User: The target is an MmcQ/YjbR family DNA-binding protein from Oenococcus oeni.

Target sequence: MTNISLKSRIEHFQDFGNHLPHAKVYYREDWETLYFDLAGKMFGVMSLNAADNATVTLKGQPEANATLCEMYRDISAGYHMNKKHWIFIKLSTDELSDQEIEKMIENSYSLVFSNLSLSIRKSFAKVK

Starting nanobody, numbered sequentially rather than by an antibody scheme: QVQLAESGGGLVQPGGSLRLSCSASGGNFFGFGSGWYRQAPGKQRELVASIIMLPGPRTNYADSVKGRFTISRDNVEKRVYLEMNNLKPEDTAVYYCNANWDGDDYWGQGTQVTVSS

This is the structural model for those sequences.
């Protein structure tokens, strides 16, 4: 994948995340990454720079994450204490389509949404 | 619940050195990212240095401190350090430790650093 195509993929996923209800995807200067924010909670981070090592990091259910890591060379688990809940996806991947990654972004969003406080979730249902 | 506490601040002469320490208790400390920020009177809080684990380990420094300050962390002791060398009066500020754990940002109460002759 060329750096131009990779840049377009990064821009596409940033736009995709920004269209999820109540979500914001913005550059976080202290981390030098794009930050996927829902009500102050992270549901992903993504490399800004279109380089071969560019990744997106997403939340998922531990069993599903383990299956994805077994199925795809371009998916790996994080080294962090919550490594069962977070996966790294290589953005230059030939194994995964944009639509498959979009679904993983949606799944990450949904997991974080379901863990928001009841009052926050109710406030989201109130506004459309 | 993650709780952060800063130590090591104080009064120092220009050209001097200080080592700040940030300790974490409760939960698992410094997972996705941690760092030091500072706020001088009448100014906005600004990044000083950060350690980011996503994707993979790297450090980031404000231009004003590059070559003078070094961030490090000790996962066993659950501490983040800021070595500050060749301190200047413009480094005078309250220094805050920050850590992100499982998607939530946590902040310490701050430690004062004053660089004055």

Advisor: All structures and binding effects here are model predictions, not experimental findings.

User: What is the expected effect of M53D on binding?

Advisor: It is expected to enhance binding. In CDR2, Met53 rests against the target's His80, whereas Asp53 contacts the target's Tyr79 and hydrogen-bonds to it. A short polar side chain seems to suit this spot, although neighbouring contacts also rearrange. This design becomes the reference.

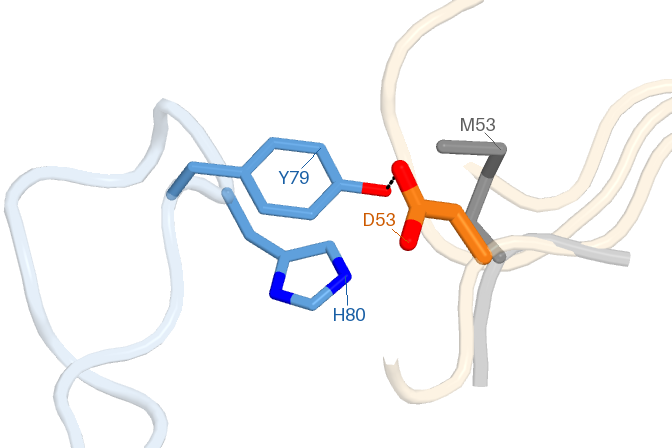
M53D beside target Tyr79 and His80, with the old side chain gray, the new one orange and target residues blue. The close-ups each come from a single predicted structure, whose polar contacts are dashed; the text goes by what most predictions agree on, which may be fewer bonds.

User: Do S50G and D102Q tend to improve or spoil binding?

Advisor: They tend to spoil it in the predictions, so both are dropped. In CDR2, Ser50 hydrogen-bonds to the backbone of target Asp30, which glycine only grazes. In CDR3, Asp102 forms a salt bridge with target Lys59 and a hydrogen bond with target Asn82, while neutral glutamine holds no lasting contact. Either loss could be responsible.

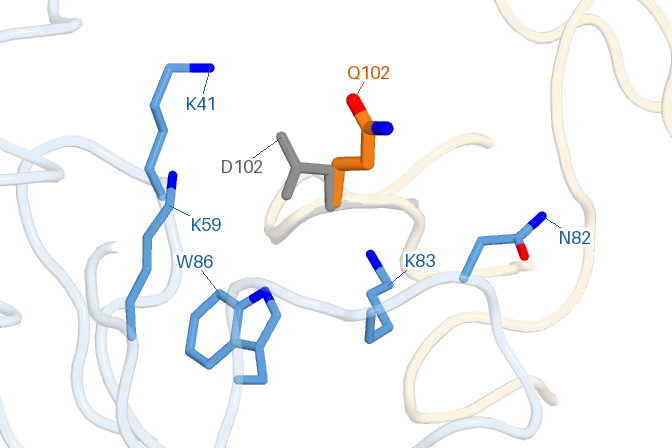
D102Q with target Lys41, Lys59, Asn82 and Trp86.

User: Would F30S, I52A, L54E and G103R together leave binding unaffected?

Advisor: No, predicted binding drops sharply, with no reliable binding arrangement, and the reference stays. Phe30 in CDR1 barely reaches the target, but in CDR2, Ile52 lies against target Trp31 and Leu54 against target Trp31 and Val45. The backbone of Gly103 in CDR3 hydrogen-bonds to target Tyr35 and Met42. Lost hydrophobic contact and crowding by arginine are both plausible causes.

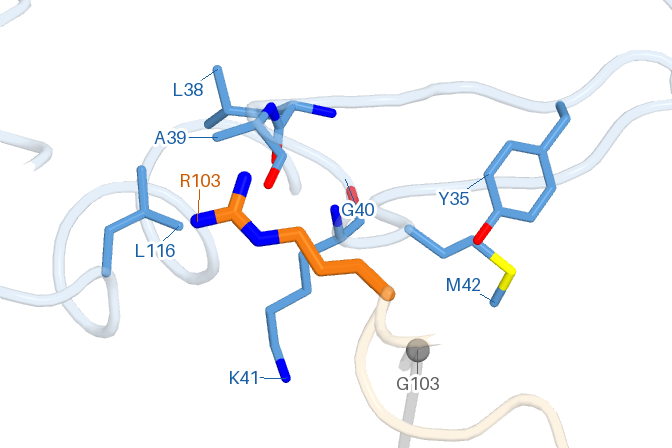
G103R overlaid on the reference pose, near target Tyr35, Lys41 and Met42.

User: What should G33V with D105E do to binding?

Advisor: They are expected to enhance it. In CDR1, Val33 packs against target Trp31, which glycine hardly reaches. In CDR3, the longer Glu105 keeps the salt bridge to target Arg28 and also touches that tryptophan. The binder's Phe32 loses contact with the ring, but the two new contacts may more than compensate. Both substitutions enter the reference.

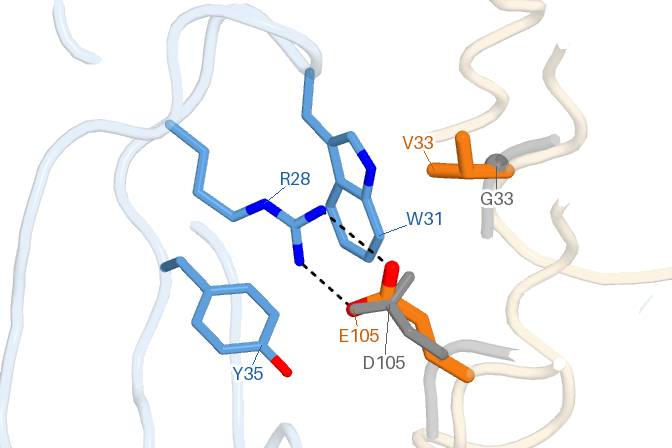
D105E and G33V with target Arg28, Trp31 and Tyr35.

User: Do I52V and R58T improve or spoil binding?

Advisor: They are predicted to spoil it badly, and neither is kept. The smaller Val52 nearly loses target Trp31. Arg58 in CDR2 hydrogen-bonds to the backbone of target Trp31 and Glu32 and forms a salt bridge with the latter, while threonine makes no stable contact. Both side chains probably fall short of this target loop.

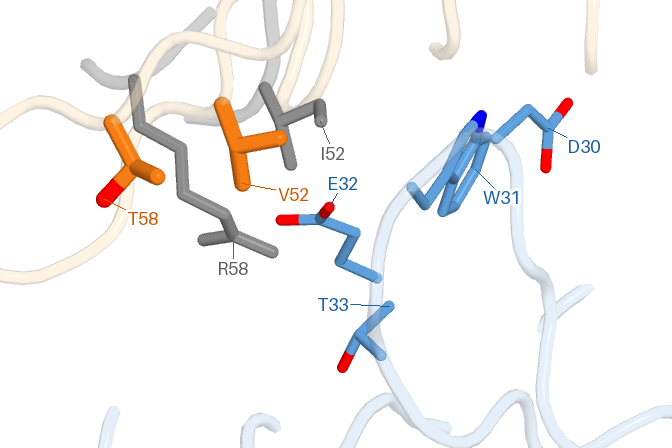
R58T and I52V with target Asp30, Trp31, Glu32 and Thr33.

User: Is it true that F32M with P55E leaves binding unaffected?

Advisor: Yes, predicted binding is essentially unchanged, so the reference stays. In CDR1, Phe32 touches target Met42 and Trp86, and methionine retains only Trp86. In CDR2, Glu55 preserves proline's contacts with target Thr55 and Phe88 and adds a hydrogen bond to that threonine. The loss and gain may offset each other.

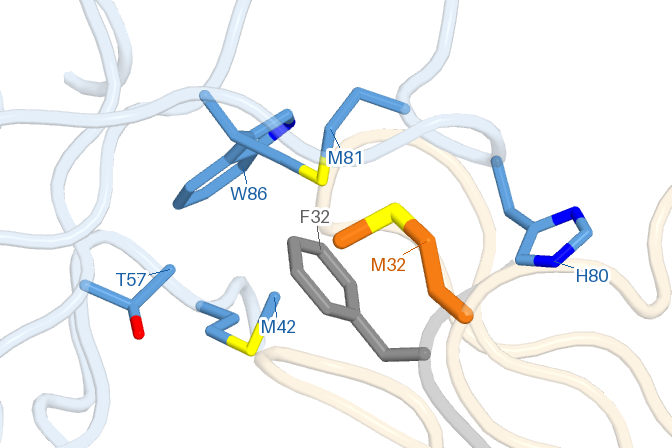
F32M with target Met42, Met81 and Trp86.

User: What is the expected effect of F32M alone?

Advisor: It is expected to diminish binding greatly, and is not kept. With the phenylalanine ring gone from target Met42 and Trp86, the nanobody has no convincing placement. The previous design differs only by P55E, so in this background the binder's Glu55 appears to make methionine tolerable.

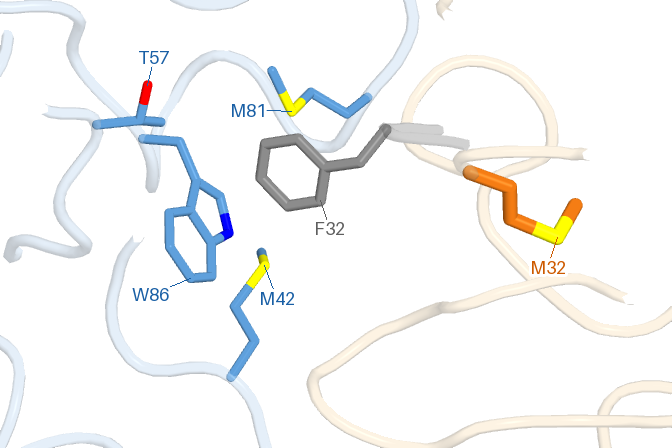
F32M overlaid on the reference pose, near target Met42, Met81 and Trp86.

User: Does combining F29K, F30Y, F32M and P55E improve or spoil binding?

Advisor: It improves predicted binding, and all four enter the reference. In CDR1, position 29 has no persistent contact before or after, but Tyr30 gains a backbone hydrogen bond with target Asn82. The binder's Met32 touches target Trp86, and its Glu55 touches target Phe88. Its Asp53 gains a salt bridge, and Leu54 a backbone hydrogen bond, to target Lys83. Since F32M with P55E is neutral, the gain seems to need one or both of the other substitutions.

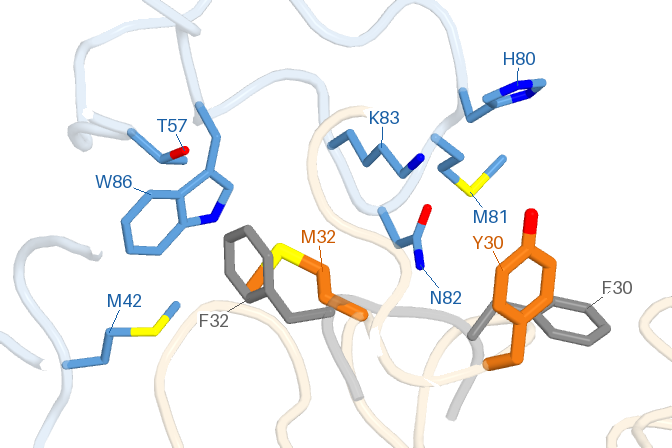
F32M and F30Y with target Met42, Asn82, Lys83 and Trp86.

User: Would V33E with S50R leave binding unaffected?

Advisor: No, modelled binding falls steeply, with no dependable pose, and both are discarded. The binder's Val33 covers target Trp31, and its Ser50 bonds to the backbone of target Asp30. Glutamate may be a poor partner for the ring, and arginine may be too long to fit, despite the nearby negative charge.

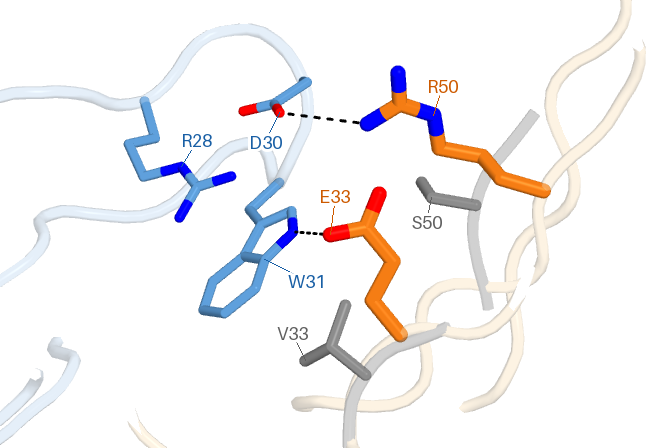
V33E and S50R with target Arg28, Asp30 and Trp31.

User: What is expected from reverting with M32F and E55P?

Advisor: Binding is expected to diminish greatly, so the reference stays. The binder's Met32 and Glu55 contact target Trp86 and Phe88 respectively, and the reverted design finds no reliable pose. The contacts do not explain this, since phenylalanine and proline serve in earlier references. Their fit may depend on binder positions 29 and 30.

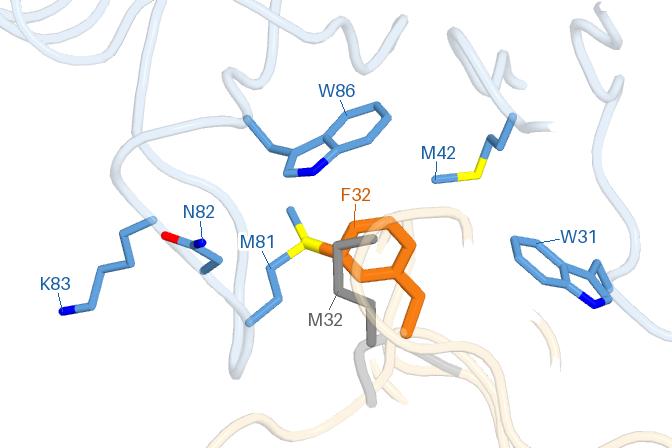
M32F with target Trp31, Met42, Lys83 and Trp86.

User: Do S50L and W101Y tend to improve or spoil binding?

Advisor: They tend to improve it in the model, and both join the reference. The binder's Leu50 trades serine's hydrogen bond for packing against target Asp30. In CDR3, Trp101 only brushes target Asn82 and tyrosine has no regular contact, while the binder's Asn28 now meets that asparagine. Leucine may fill the space better, but its contribution is not isolated.

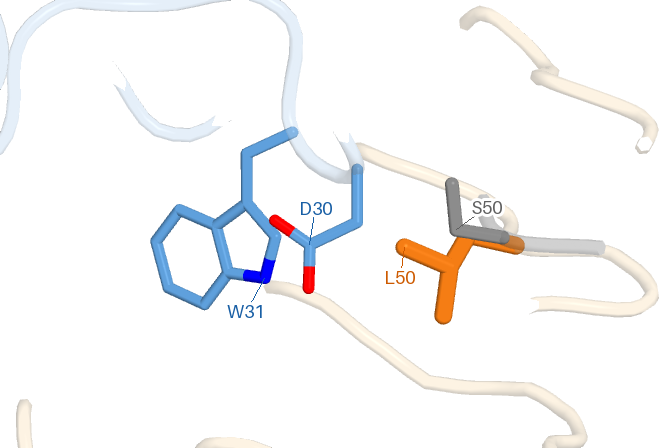
S50L with target Asp30 and Trp31.

User: Is it true that N100D leaves binding unaffected?

Advisor: Yes, essentially unaffected in the predictions, and it is not adopted. Asparagine and aspartate at this CDR3 position both lie against target Trp31, so their similar shape seems to matter more than their charge.

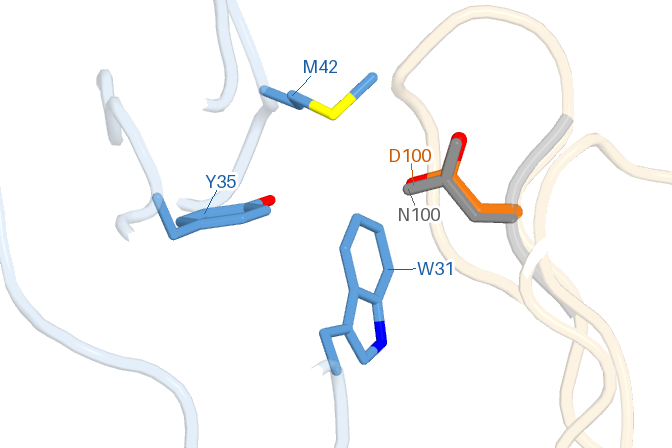
N100D with target Trp31, Tyr35 and Met42.

User: What is the expected effect of D102W with G103F?

Advisor: They are expected to diminish binding severely, leaving no credible pose, and are dropped. The binder's Asp102 pairs with target Lys59 and hydrogen-bonds to target Trp86, while its Gly103 bonds backbone to backbone with target Met42. Two bulky rings remove the charge and probably obstruct this close approach.

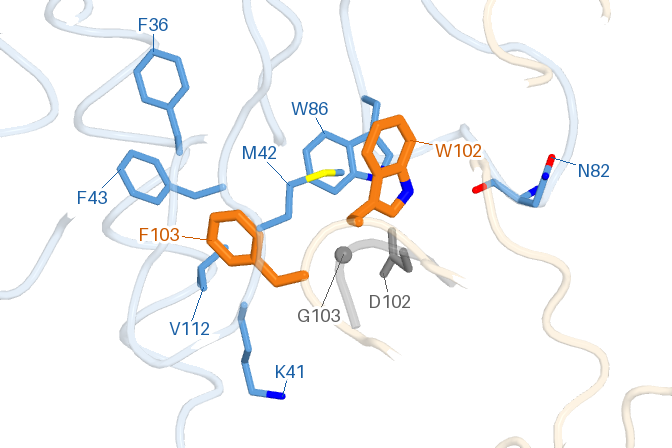
D102W and G103F overlaid on the reference pose, near target Lys41, Met42 and Trp86.

User: Do Y30S, D53N, E55F and E105W improve or spoil binding?

Advisor: They spoil predicted binding badly, with no trustworthy placement, so the reference stays. The binder gives up the acids that pair with target Lys83 and Arg28, at positions 53 and 105. It also changes the residues touching target Asn82 and Phe88, at 30 and 55. The lost salt bridges are plausible causes, but no substitution can be singled out.

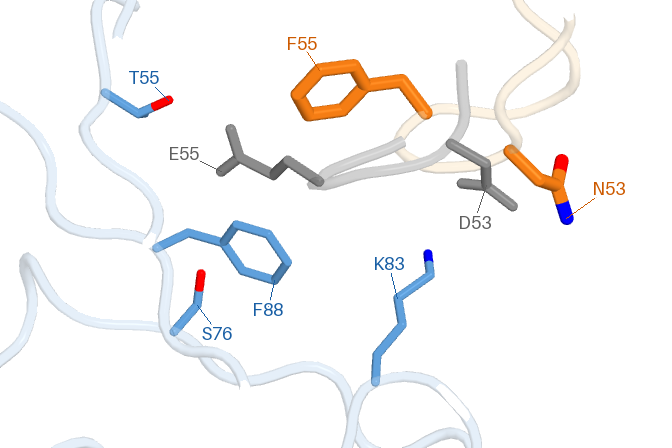
E55F and D53N overlaid on the reference pose, near target Thr55, Lys83 and Phe88.

User: Would L50D with I52L leave binding unaffected?

Advisor: No, computed binding drops sharply, and neither is kept. The binder's Asp50 barely meets target Asp30, where leucine packs, perhaps because like charges repel. Its Leu52 still touches target Trp31, but the nanobody shifts, and CDR1 loses contacts with target Asn82 and Lys83.

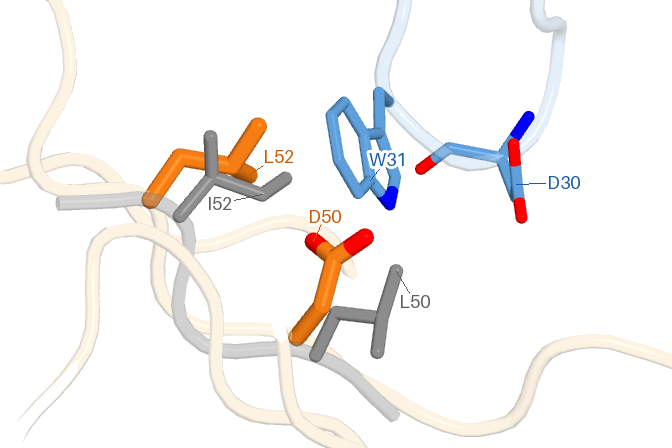
I52L and L50D with target Asp30 and Trp31.

User: What should E55P alone do?

Advisor: It is expected to have essentially no effect, so the reference keeps Glu55. Proline retains target Phe88 and adds target Thr55, while some binder contacts with target Asn82 and Lys83 disappear. Proline's acceptability beside the binder's Met32 here, unlike earlier, suggests that the surrounding sequence matters.

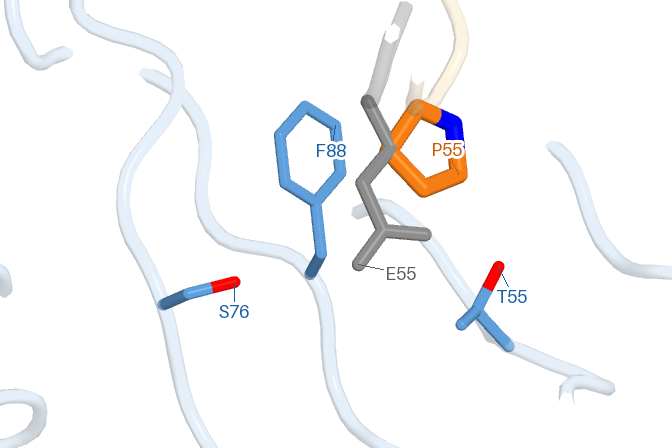
E55P with target Thr55, Ser76 and Phe88.

User: Do E55F and R58Y improve or spoil binding?

Advisor: They are predicted to spoil it, and are dropped. The binder's Phe55 leaves target Phe88 for target Val45, Met46 and Thr55. Its Tyr58 keeps the hydrogen bond to the backbone of target Trp31 but cannot form arginine's salt bridge with target Glu32. The new packing apparently does not repay these losses.

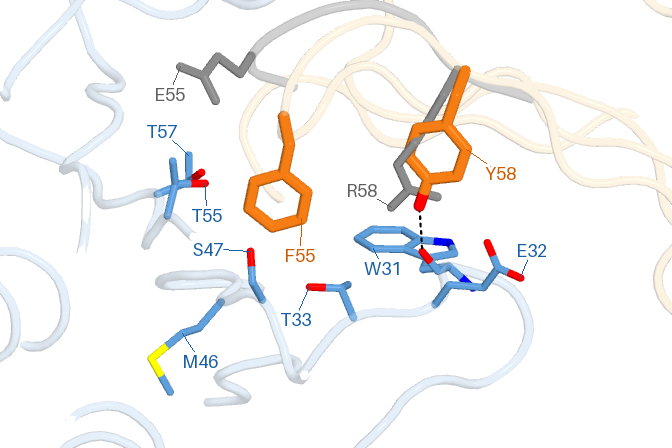
E55F and R58Y with target Trp31, Glu32, Met46 and Thr55.

User: Is it true that D53S with L54Y leaves binding unaffected?

Advisor: No, predicted binding drops, and the reference stays. The binder's Ser53 touches target His80, and its Tyr54 spreads over target Trp31, Val45 and Met81. However, the salt bridge and backbone hydrogen bonds from these positions to target Lys83 vanish, which may outweigh the broader hydrophobic contact.

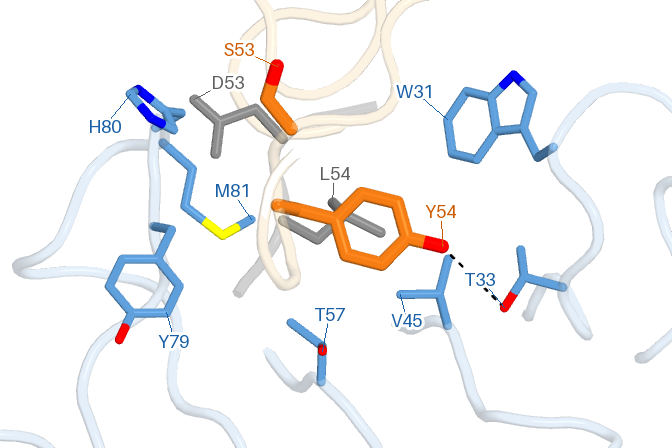
L54Y and D53S with target Trp31, Val45, His80 and Met81.

User: Which design is best overall, and what does this target want?

Advisor: The best is the reference established by S50L and W101Y, which also carries F29K, F30Y, F32M, G33V, M53D, P55E and D105E. It is predicted to bind far better than the start, with a confidently modelled interface.

Its sequence: QVQLAESGGGLVQPGGSLRLSCSASGGNKYGMVSGWYRQAPGKQRELVALIIDLEGPRTNYADSVKGRFTISRDNVEKRVYLEMNNLKPEDTAVYYCNANYDGDEYWGQGTQVTVSS

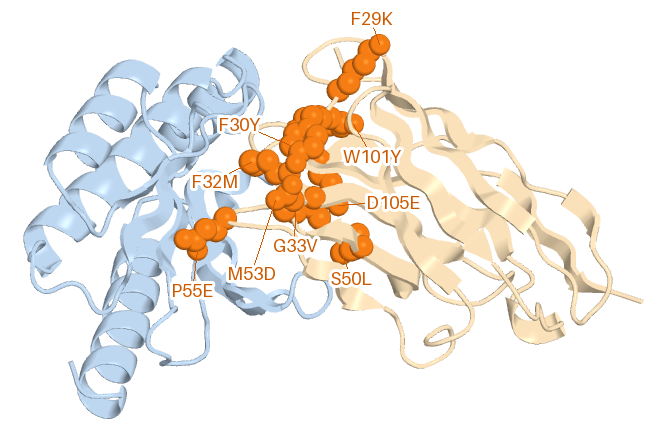
The final complex, with the target pale blue, the binder pale orange and side chains differing from the start as orange spheres.

The predictions favor acidic binder residues at 53, 102, 104 and 105, facing target Lys83, Lys59, Lys41 and Arg28 respectively, and arginine at 58 for target Glu32. They favor hydrophobic Val33 and Ile52 against target Trp31, with Leu50 and the framework's Tyr37 and Leu47 around target Asp30. The binder's Tyr30, Met32 and Leu54 engage target Asn82, Trp86 and Val45, while Gly103 allows backbone pairing with target Met42.

They disfavor designs that remove those salt bridges, shrink binder position 52, put charge at 33, 50 or 54, or add bulk at 103, though this evidence comes from combined substitutions. Binder positions 100 and 55 allow some latitude, but 32 and 55 are best judged together with the rest of CDR1.